Side-chain changes in a minibinder against a Mycobacteroides SRPBCC protein

The target was an SRPBCC family protein from Mycobacteroides, possibly one domain of a longer chain. Its site comprised a strand near the N terminus, a helix near the C terminus and neighbouring loops.

Target sequence: MARIVWEFRQPREKVWMAIMNAELWPVGFVDFSPTAGAKFRSKLIPTAGTNYTGTLLCEVLEAVDFQSLSVRIYAQRRGAPPTLWEIRSELTDKDTGGTSAVMNVYGTNADEPEERILLNILGAVTRWIYGRAEKDLGSADSESAAQ

Starting binder, 89 residues: SKFRFEFPTFEPDNASERIEFLKYLLSMLAIFLQNANDPDLKKEIDKLKDEVRDALDKVKKGDDSDSEEKIADFQSRVDDIEDRILENN

This is the structural model for those sequences.
């Protein structure tokens, strides 16, 4: 299991809207919707020197607006069964009025070198998504205070 | 807000692990290239990608001299590029 945590100063609803905007993600996805039953897929994700094709086939298993999203991922491989992961993303309120964002990745196999590479790419992409959301939300807060 | 990352750390300690790490860096540099808008930054990413590819080829052939120093340099430059893309995109 792998886990990412990011602390935001903004409320859950604003954080959700910022991180679920797939147009801003550093890797492209087609047909993403944070809606249970939605099926979506990645465009080509660079996976240098691995047997991964670069395509993730994904399905939203559960979604609760502004709170949680569970996604099943099939990472395609050339001539082998796909790597199968489940991602669970959750937003919870902090006592300070901000939001704690937690993403867990289940079904990981730390003994597989190529899977470790893809997992670390996922972690870096997630860090990018959260970092941009924090920057954008911080800018919006500053503009509101100035008005 | 502090980012916490509870994945296993990439601390390559042998040739096999260095190969894995260099493949990861090549993948990330390709993603950075897709997201960079500044032409000078794109040139830096391409140059670093060539250097990482050359290092990967050498380690695969058993030439692991200086790889620890090169990897530390690569990681530092990759971190800098990531920060610049995040701040300016």
């Amino acid at each position: 299991m792998a886990r990412i945590v990011w602390e935001f100063r903004q409320p859950r609803e604003k954080v959700w809207m910022a991180i679920m905007n797939a147009e801003l993600w550093p890797v492209g996805f087609v047909d993403f919707s944070p809606t249970a039953g939605a099926k979506f897929r990645s465009k080509l994700i660079p996976t240098a020197g691995t047997n991964y094709t670069g395509t993730l086939l994904c399905e939203v298993l559960e979604a609760v607006d502004f709170q949680s999203l569970s996604v099943r991922i099939y990472a395609q491989r050339r001539g082998a069964p796909p790597t199968l992961w489940e991602i669970r993303s959750e937003l919870t309120d902090k006592d300070t009025g901000g939001t704690s964002a937690v993403m867990n990745v289940y079904g990981t196999n730390a003994d597989e070198p190529e899977e470790r590479i893809l997992l670390n790419i996922l972690g870096a992409v997630t860090r990018w998504i959260y970092g941009r959301a924090e920057k954008d939300l911080g800018s919006a807060d500053s503009e509101s205070a100035a008005q | 807000s502090k980012f916490r990352f509870e994945f296993p750390t990439f601390e390559p300690d042998n040739a096999s692990e260095r190969i894995e790490f260099l493949k990861y860096l090549l993948s990330m540099l390709a993603i950075f290239l897709q997201n960079a808008n500044d032409p000078d930054l794109k040139k830096e990413i391409d140059k670093l990608k060539d250097e990482v590819r050359d290092a990967l080829d050498k380690v695969k052939k058993g030439d692991d001299s200086d790889s620890e120093e090169k990897i530390a340099d690569f990681q530092s430059r990759v971190d800098d590029i990531e920060d610049r893309i995040l701040e300016n995109n």

The binder laid its first strand along the target's and set its first and third helices beside the target's helix and loops. All structures and binding effects here were computed, and experiments might show otherwise. Each trial altered the current lead, initially the starting design. Positions being changed belong to the binder, and the residues they touch belong to the target.

Trial 1 changed N to H at positions 88 and 89, at the binder's tail, where both asparagines grazed K135 and N89 also brushed R132. The pair was predicted to leave the complex about as strong, so the lead stayed. H89 hydrogen-bonded to R132, but a bond at an exposed chain end probably adds little.

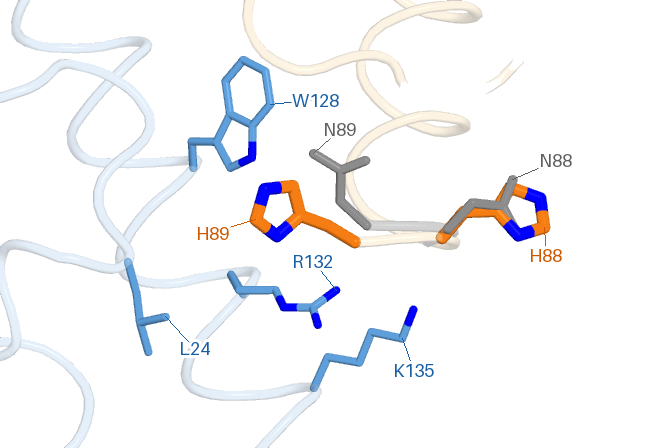
N to H at positions 88 and 89 near target W128, R132 and K135, with old side chains gray, new ones orange and target residues blue. Only one of the repeated predictions is pictured each time, with dashes for its possible hydrogen bonds; some don't hold up in repeat predictions, and the text doesn't count them.

Trial 2 changed S to E at position 27 and Q to N at position 34, in the first helix. S27 had hydrogen-bonded to the A48 backbone and rested on I121, while Q34 skimmed P26, L44 and P46. With these adopted, the modelled hold on the target was far weaker. E27 bonded to the T47 and A48 backbone, and N34 made no lasting contact. Burying a charge may have cost more than the extra bond repaid.

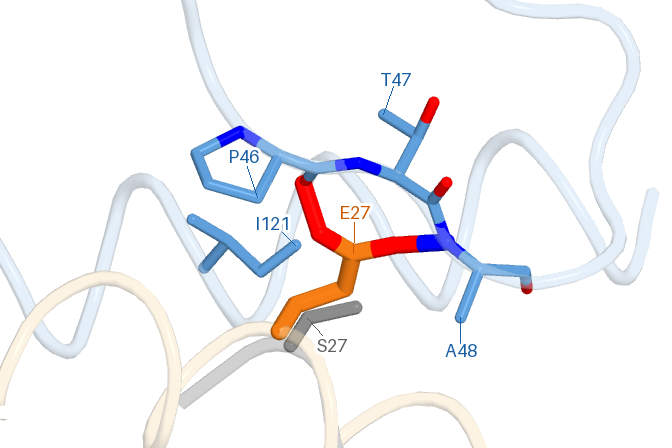
S to E at position 27, with target P46, T47, A48 and I121.

Trial 3 changed Y to R at position 24 and E to A at position 87. Y24, in the first helix, had lain against N120 and I121; E87, in the third, bonded to K135 through its backbone. When both were applied, predicted binding weakened. A87 kept its bond, but R24 traded I121 for I117, and binder F10 left N120, pointing to the lost ring as the likelier cause.

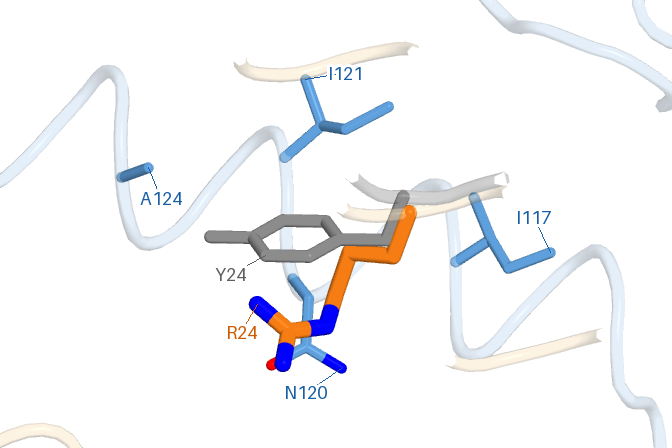
Y to R at position 24, with target I117, N120, I121 and A124.

Trial 4 changed S to N at position 1, which had brushed W6 and E134, and Y to M at position 24, over N120 and I121. This variant was computed to bind far worse. N1 grazed E7 and M24 touched only N120, while binder F10 lost N120 and binder M28 lost I121. A flexible hydrophobic chain apparently could not support the surrounding packing as tyrosine had.

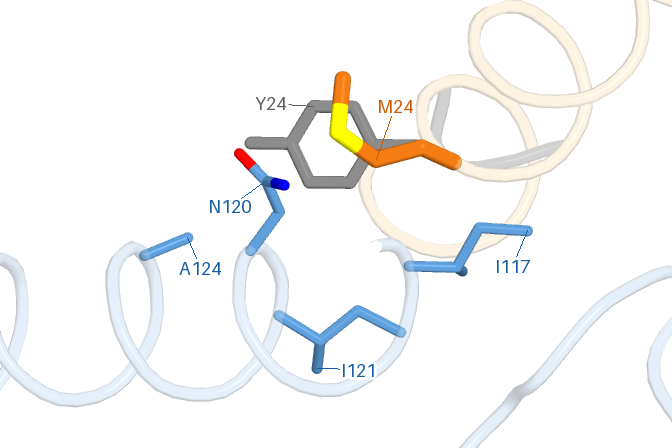
Y to M at position 24, with target I117, N120, I121 and A124.

Trial 5 changed R to V at position 4, E to L at position 20 and Y to Q at position 24. R4 had paired with V5 across the strands, E20 had touched P113 and I117 and formed a salt bridge with R116, and Y24 had covered N120 and I121. The set was predicted to weaken the complex greatly. V4 kept the backbone pairing, L20 lacked the salt bridge, and Q24 hydrogen-bonded to N120. As with the earlier replacements of Y24, its I121 contact and binder F10's contact with N120 vanished, suggesting a shared cause.

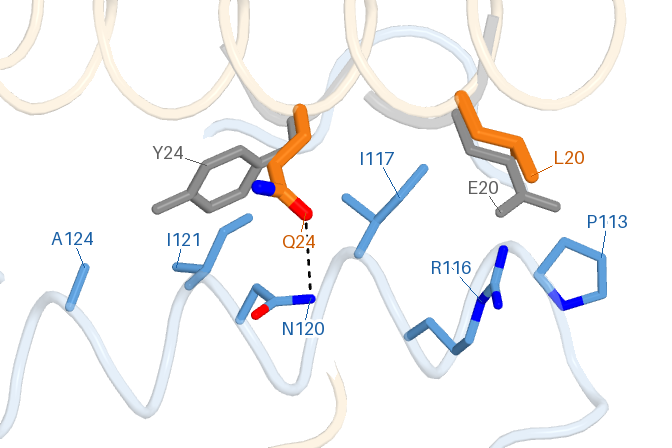
Y to Q at position 24 and E to L at position 20, with target P113, R116, I117, N120 and I121.

Trial 6 changed K to R at position 23 and I to L at position 31, in the first helix. K23 had bonded to the G49 backbone and touched I117, and I31 had sat against V27 and P46. With both adopted, the target was predicted to be held about equally tightly, and the lead stayed. R23 lay on A48 and G49 without the bond, and L31 swapped V27 for W128, plausibly an even hydrophobic exchange.

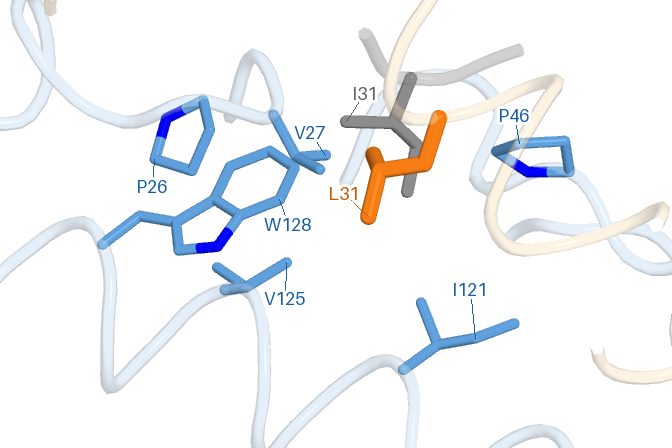
I to L at position 31, with target V27, P46 and W128.

Trial 7 changed E to D at position 17, in the first helix, and L to Q at position 86, in the third. E17 had made no stable contact, whereas L86 had leaned on W128 and R132 and bonded to K135 through its backbone. When these were applied, modelled binding strengthened, and the variant became the current lead. D17 formed a salt bridge with R116, and Q86 kept W128 and K135 but released R132. The shorter acid may have placed its charge better, though neither change was tested alone.

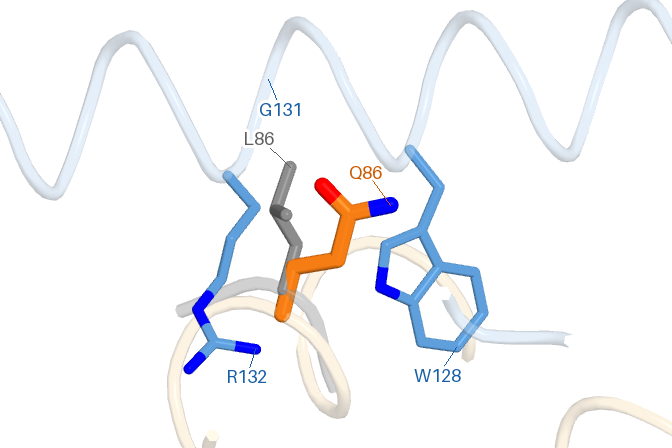
L to Q at position 86, with target W128, G131 and R132.

Trial 8 changed F to I at position 7, F to L at position 32 and N to R at position 35. F7, just past the binder's strand, had touched A2, R3, I4, L119 and G123. In the first helix, F32 had met W128, and N35 had touched W128 and bonded to the P26 backbone. This variant bound worse in the prediction. I7 lost R3 and G123, L32 still met W128, and R35 bonded to the W25 backbone instead. Leucine may have covered the tryptophan less well than a ring, but any of the three could have been responsible.

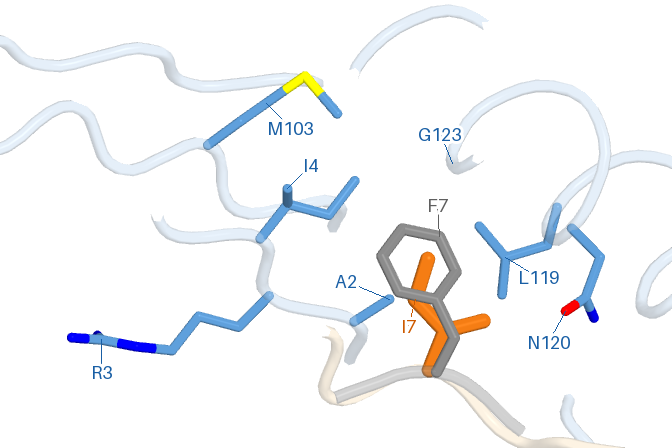
F to I at position 7, with target A2, R3, I4, L119 and G123.

Trial 9 changed K to Y at position 23, which had bonded to G49 and touched I117, and Q to W at position 86, beside W128 and K135. The pair was predicted to weaken the complex. Y23 lost the bond and I117, W86 added G131, and binder L26 came off A48. Since arginine had given up the same contacts at 23 without evident cost, poorly accommodated bulk seemed the likelier explanation.

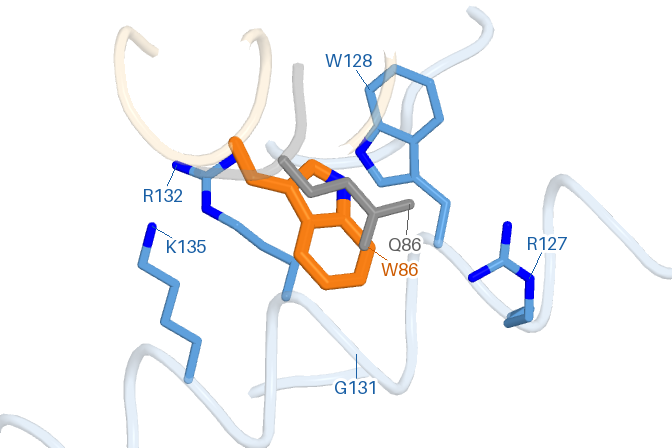
Q to W at position 86, with target W128, G131, R132 and K135.

Trial 10 changed F to E at position 7 and E to W at positions 20 and 87. F7 had bridged the target's strand and helix, E20 had rested on P113 and I117, and E87 had bonded to K135. With these adopted, the computed hold was much weaker. Binder E7 kept only a new hydrogen bond to N120, W20 lay across R116, I117 and N120, and W87 reached W128 and R132. A charge beside a hydrophobic patch, or crowding by the tryptophans, could have outweighed the added packing.

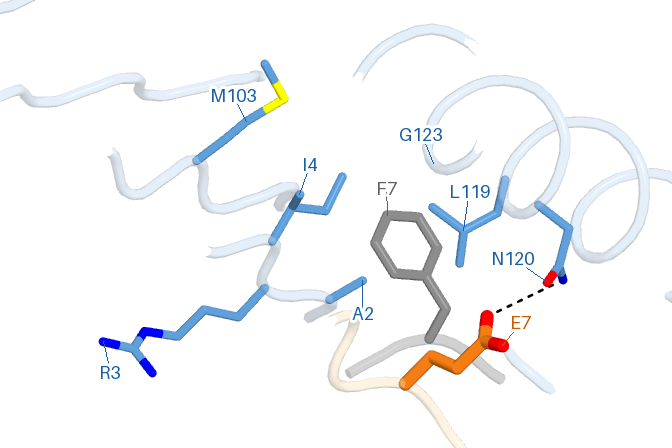
F to E at position 7, with target A2, I4, L119, N120 and G123.

Trial 11 changed F to A at position 7, E to S at position 20 and N to D at position 35. The old residues had touched, respectively, the patch around I4 and L119, P113 and I117, and P26 and W128. When all three were applied, predicted binding persisted about unchanged, and the lead stayed. A7 and D35 hardly reached the target, and S20 kept only I117. Binder F3 gained I4 and R127 and binder F5 gained L119, perhaps compensating. The ring at 7 thus appeared dispensable.

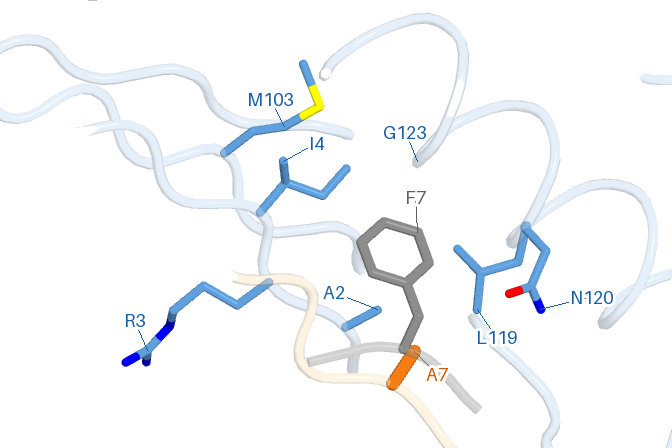
F to A at position 7, with target A2, I4, L119 and G123.

Trial 12 changed P to G at position 8, F to L at position 10 and E to L at position 20. In the binder's loop, P8 had touched A110, R116 and L119 and bonded to N120, while F10 had touched R116, I117 and N120. E20 had rested on P113 and I117. This variant was modelled to bind better and became the current lead. G8 and L10 both made backbone hydrogen bonds to N120, and L20 added R116 to its packing. A more pliable loop and a nonpolar residue over I117 may both have helped. L20 had also appeared in trial 5, so it was probably not the main liability there.

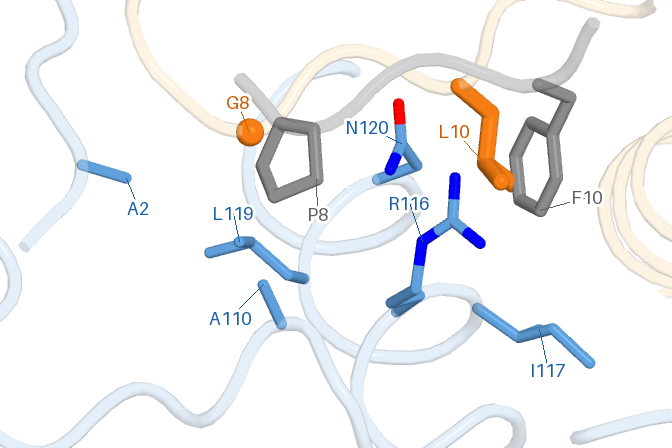
F to L at position 10 and P to G at position 8, with target A110, R116, I117, L119 and N120.

Trial 13 changed F to R at position 3, where the strand's ring had touched I4, W6 and R127, and G to V at position 8, whose backbone had bonded to N120. The pair was predicted to weaken the complex. Binder R3 kept W6 and formed a salt bridge with E134, V8 lost the bond, and binder F5 left L119 and N120. An exposed ion pair probably could not repay the lost packing and loop anchoring.

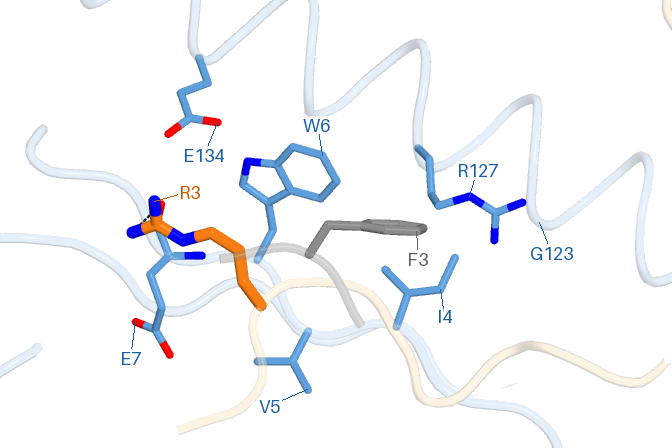
F to R at position 3, with target I4, W6, R127 and E134.

Trial 14 changed F to I at position 5, L to V at position 10 and I to T at position 31. F5 had reached from the binder's strand to I4, L119, N120 and G123; L10 had met R116 and N120; I31 had met V27 and P46. With these adopted, the predicted hold was far weaker. I5 retained only I4, V10 lost its contacts, T31 scarcely touched, and binder G8 lost its bond to N120. The smaller side chains likely left gaps at all three places.

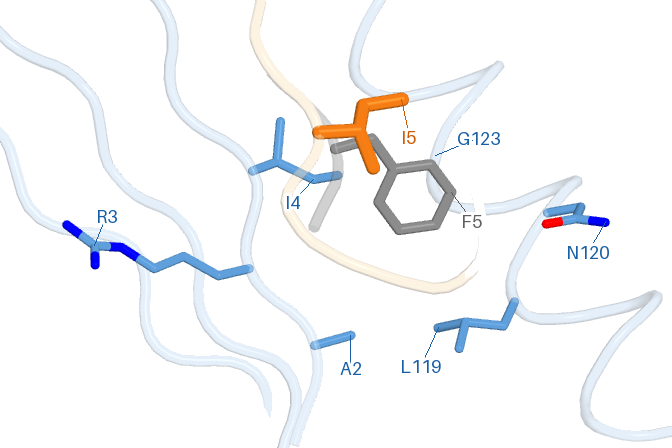
F to I at position 5, with target I4, L119, N120 and G123.

Trial 15 changed D to E at position 17, L to I at position 20 and E to K at position 87. D17 had paired with R116, L20 had touched P113, R116 and I117, and E87 had grazed K135. When these were applied, computed binding stayed much the same, as did the lead. E17 kept the salt bridge, I20 kept P113 and I117, and K87 remained peripheral. Either acid could apparently serve here, which tempered the explanation based on length in trial 7.

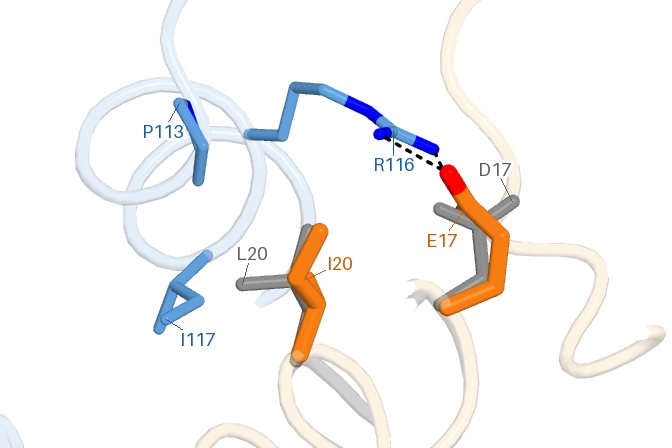
L to I at position 20 and D to E at position 17, with target P113, R116 and I117.

Trial 16 changed F to N at position 5, F to E at position 32 and E to D at position 82. F5 had spanned I4, L119, N120 and G123, while F32 and the third helix's E82 had flanked W128. This variant was predicted to bind far worse. N5 only brushed R3 and I4, although E32 and D82 still met W128. Losing the reach of F5 and placing a charge against the tryptophan were both plausible costs.

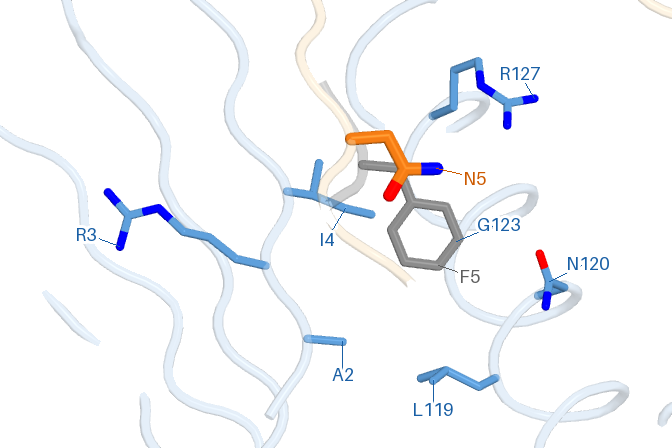
F to N at position 5, with target R3, I4, L119, N120 and G123.

Trial 17 changed F to Y at position 7, F to K at position 32 and I to L at position 85. F7 had by then lain on M1 and R3, and both F32 and I85 on W128. The set was predicted to weaken the complex greatly. The binder could not be placed reliably, so no contacts explained the result, though a charge at 32 was again a suspect.

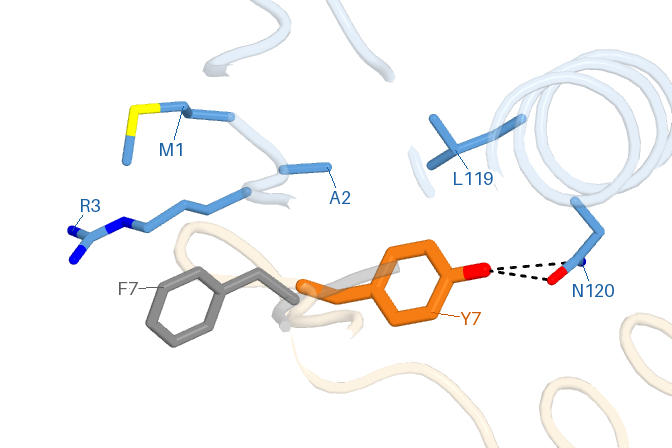
F to Y at position 7, with target M1, A2, R3, L119 and N120.

The best design overall came from trial 12. It carried G8, L10, D17, L20 and Q86, had a confidently modelled interface, and was predicted to bind far better than the start.

Final binder: SKFRFEFGTLEPDNASDRILFLKYLLSMLAIFLQNANDPDLKKEIDKLKDEVRDALDKVKKGDDSDSEEKIADFQSRVDDIEDRIQENN

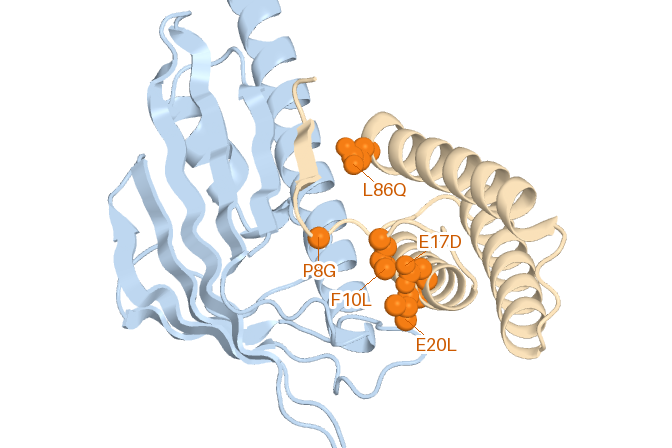
The final complex, with the target pale blue, the binder pale orange and side chains differing from the start as orange spheres.

The predictions favored a binder strand paired with target R3, V5 and E7, with phenylalanines at 3 and 5 covering target I4, W6 and the adjacent helix. Along that helix, they favored G8 and L10 bonding to N120 through their backbones, an acid at 17 facing R116, leucine or isoleucine at 20 over P113 and I117, and tyrosine at 24 against N120 and I121. Near the target's loops, small S27 and isoleucine or leucine at 31 fitted, while binder F32, I85 and Q86 surrounded target W128.

Positions 7 and 35 tolerated some smaller residues, and the tail from 87 to 89 seemed to matter little. The predictions disfavored variants that replaced the rings at 3, 5, 24 or 32, put a charge at 27 or 32, or added tryptophans at the rim. Because changes always came in groups, these preferences remained inferences, firmest for Y24, F5 and F32, where several different replacements each accompanied weaker predicted binding.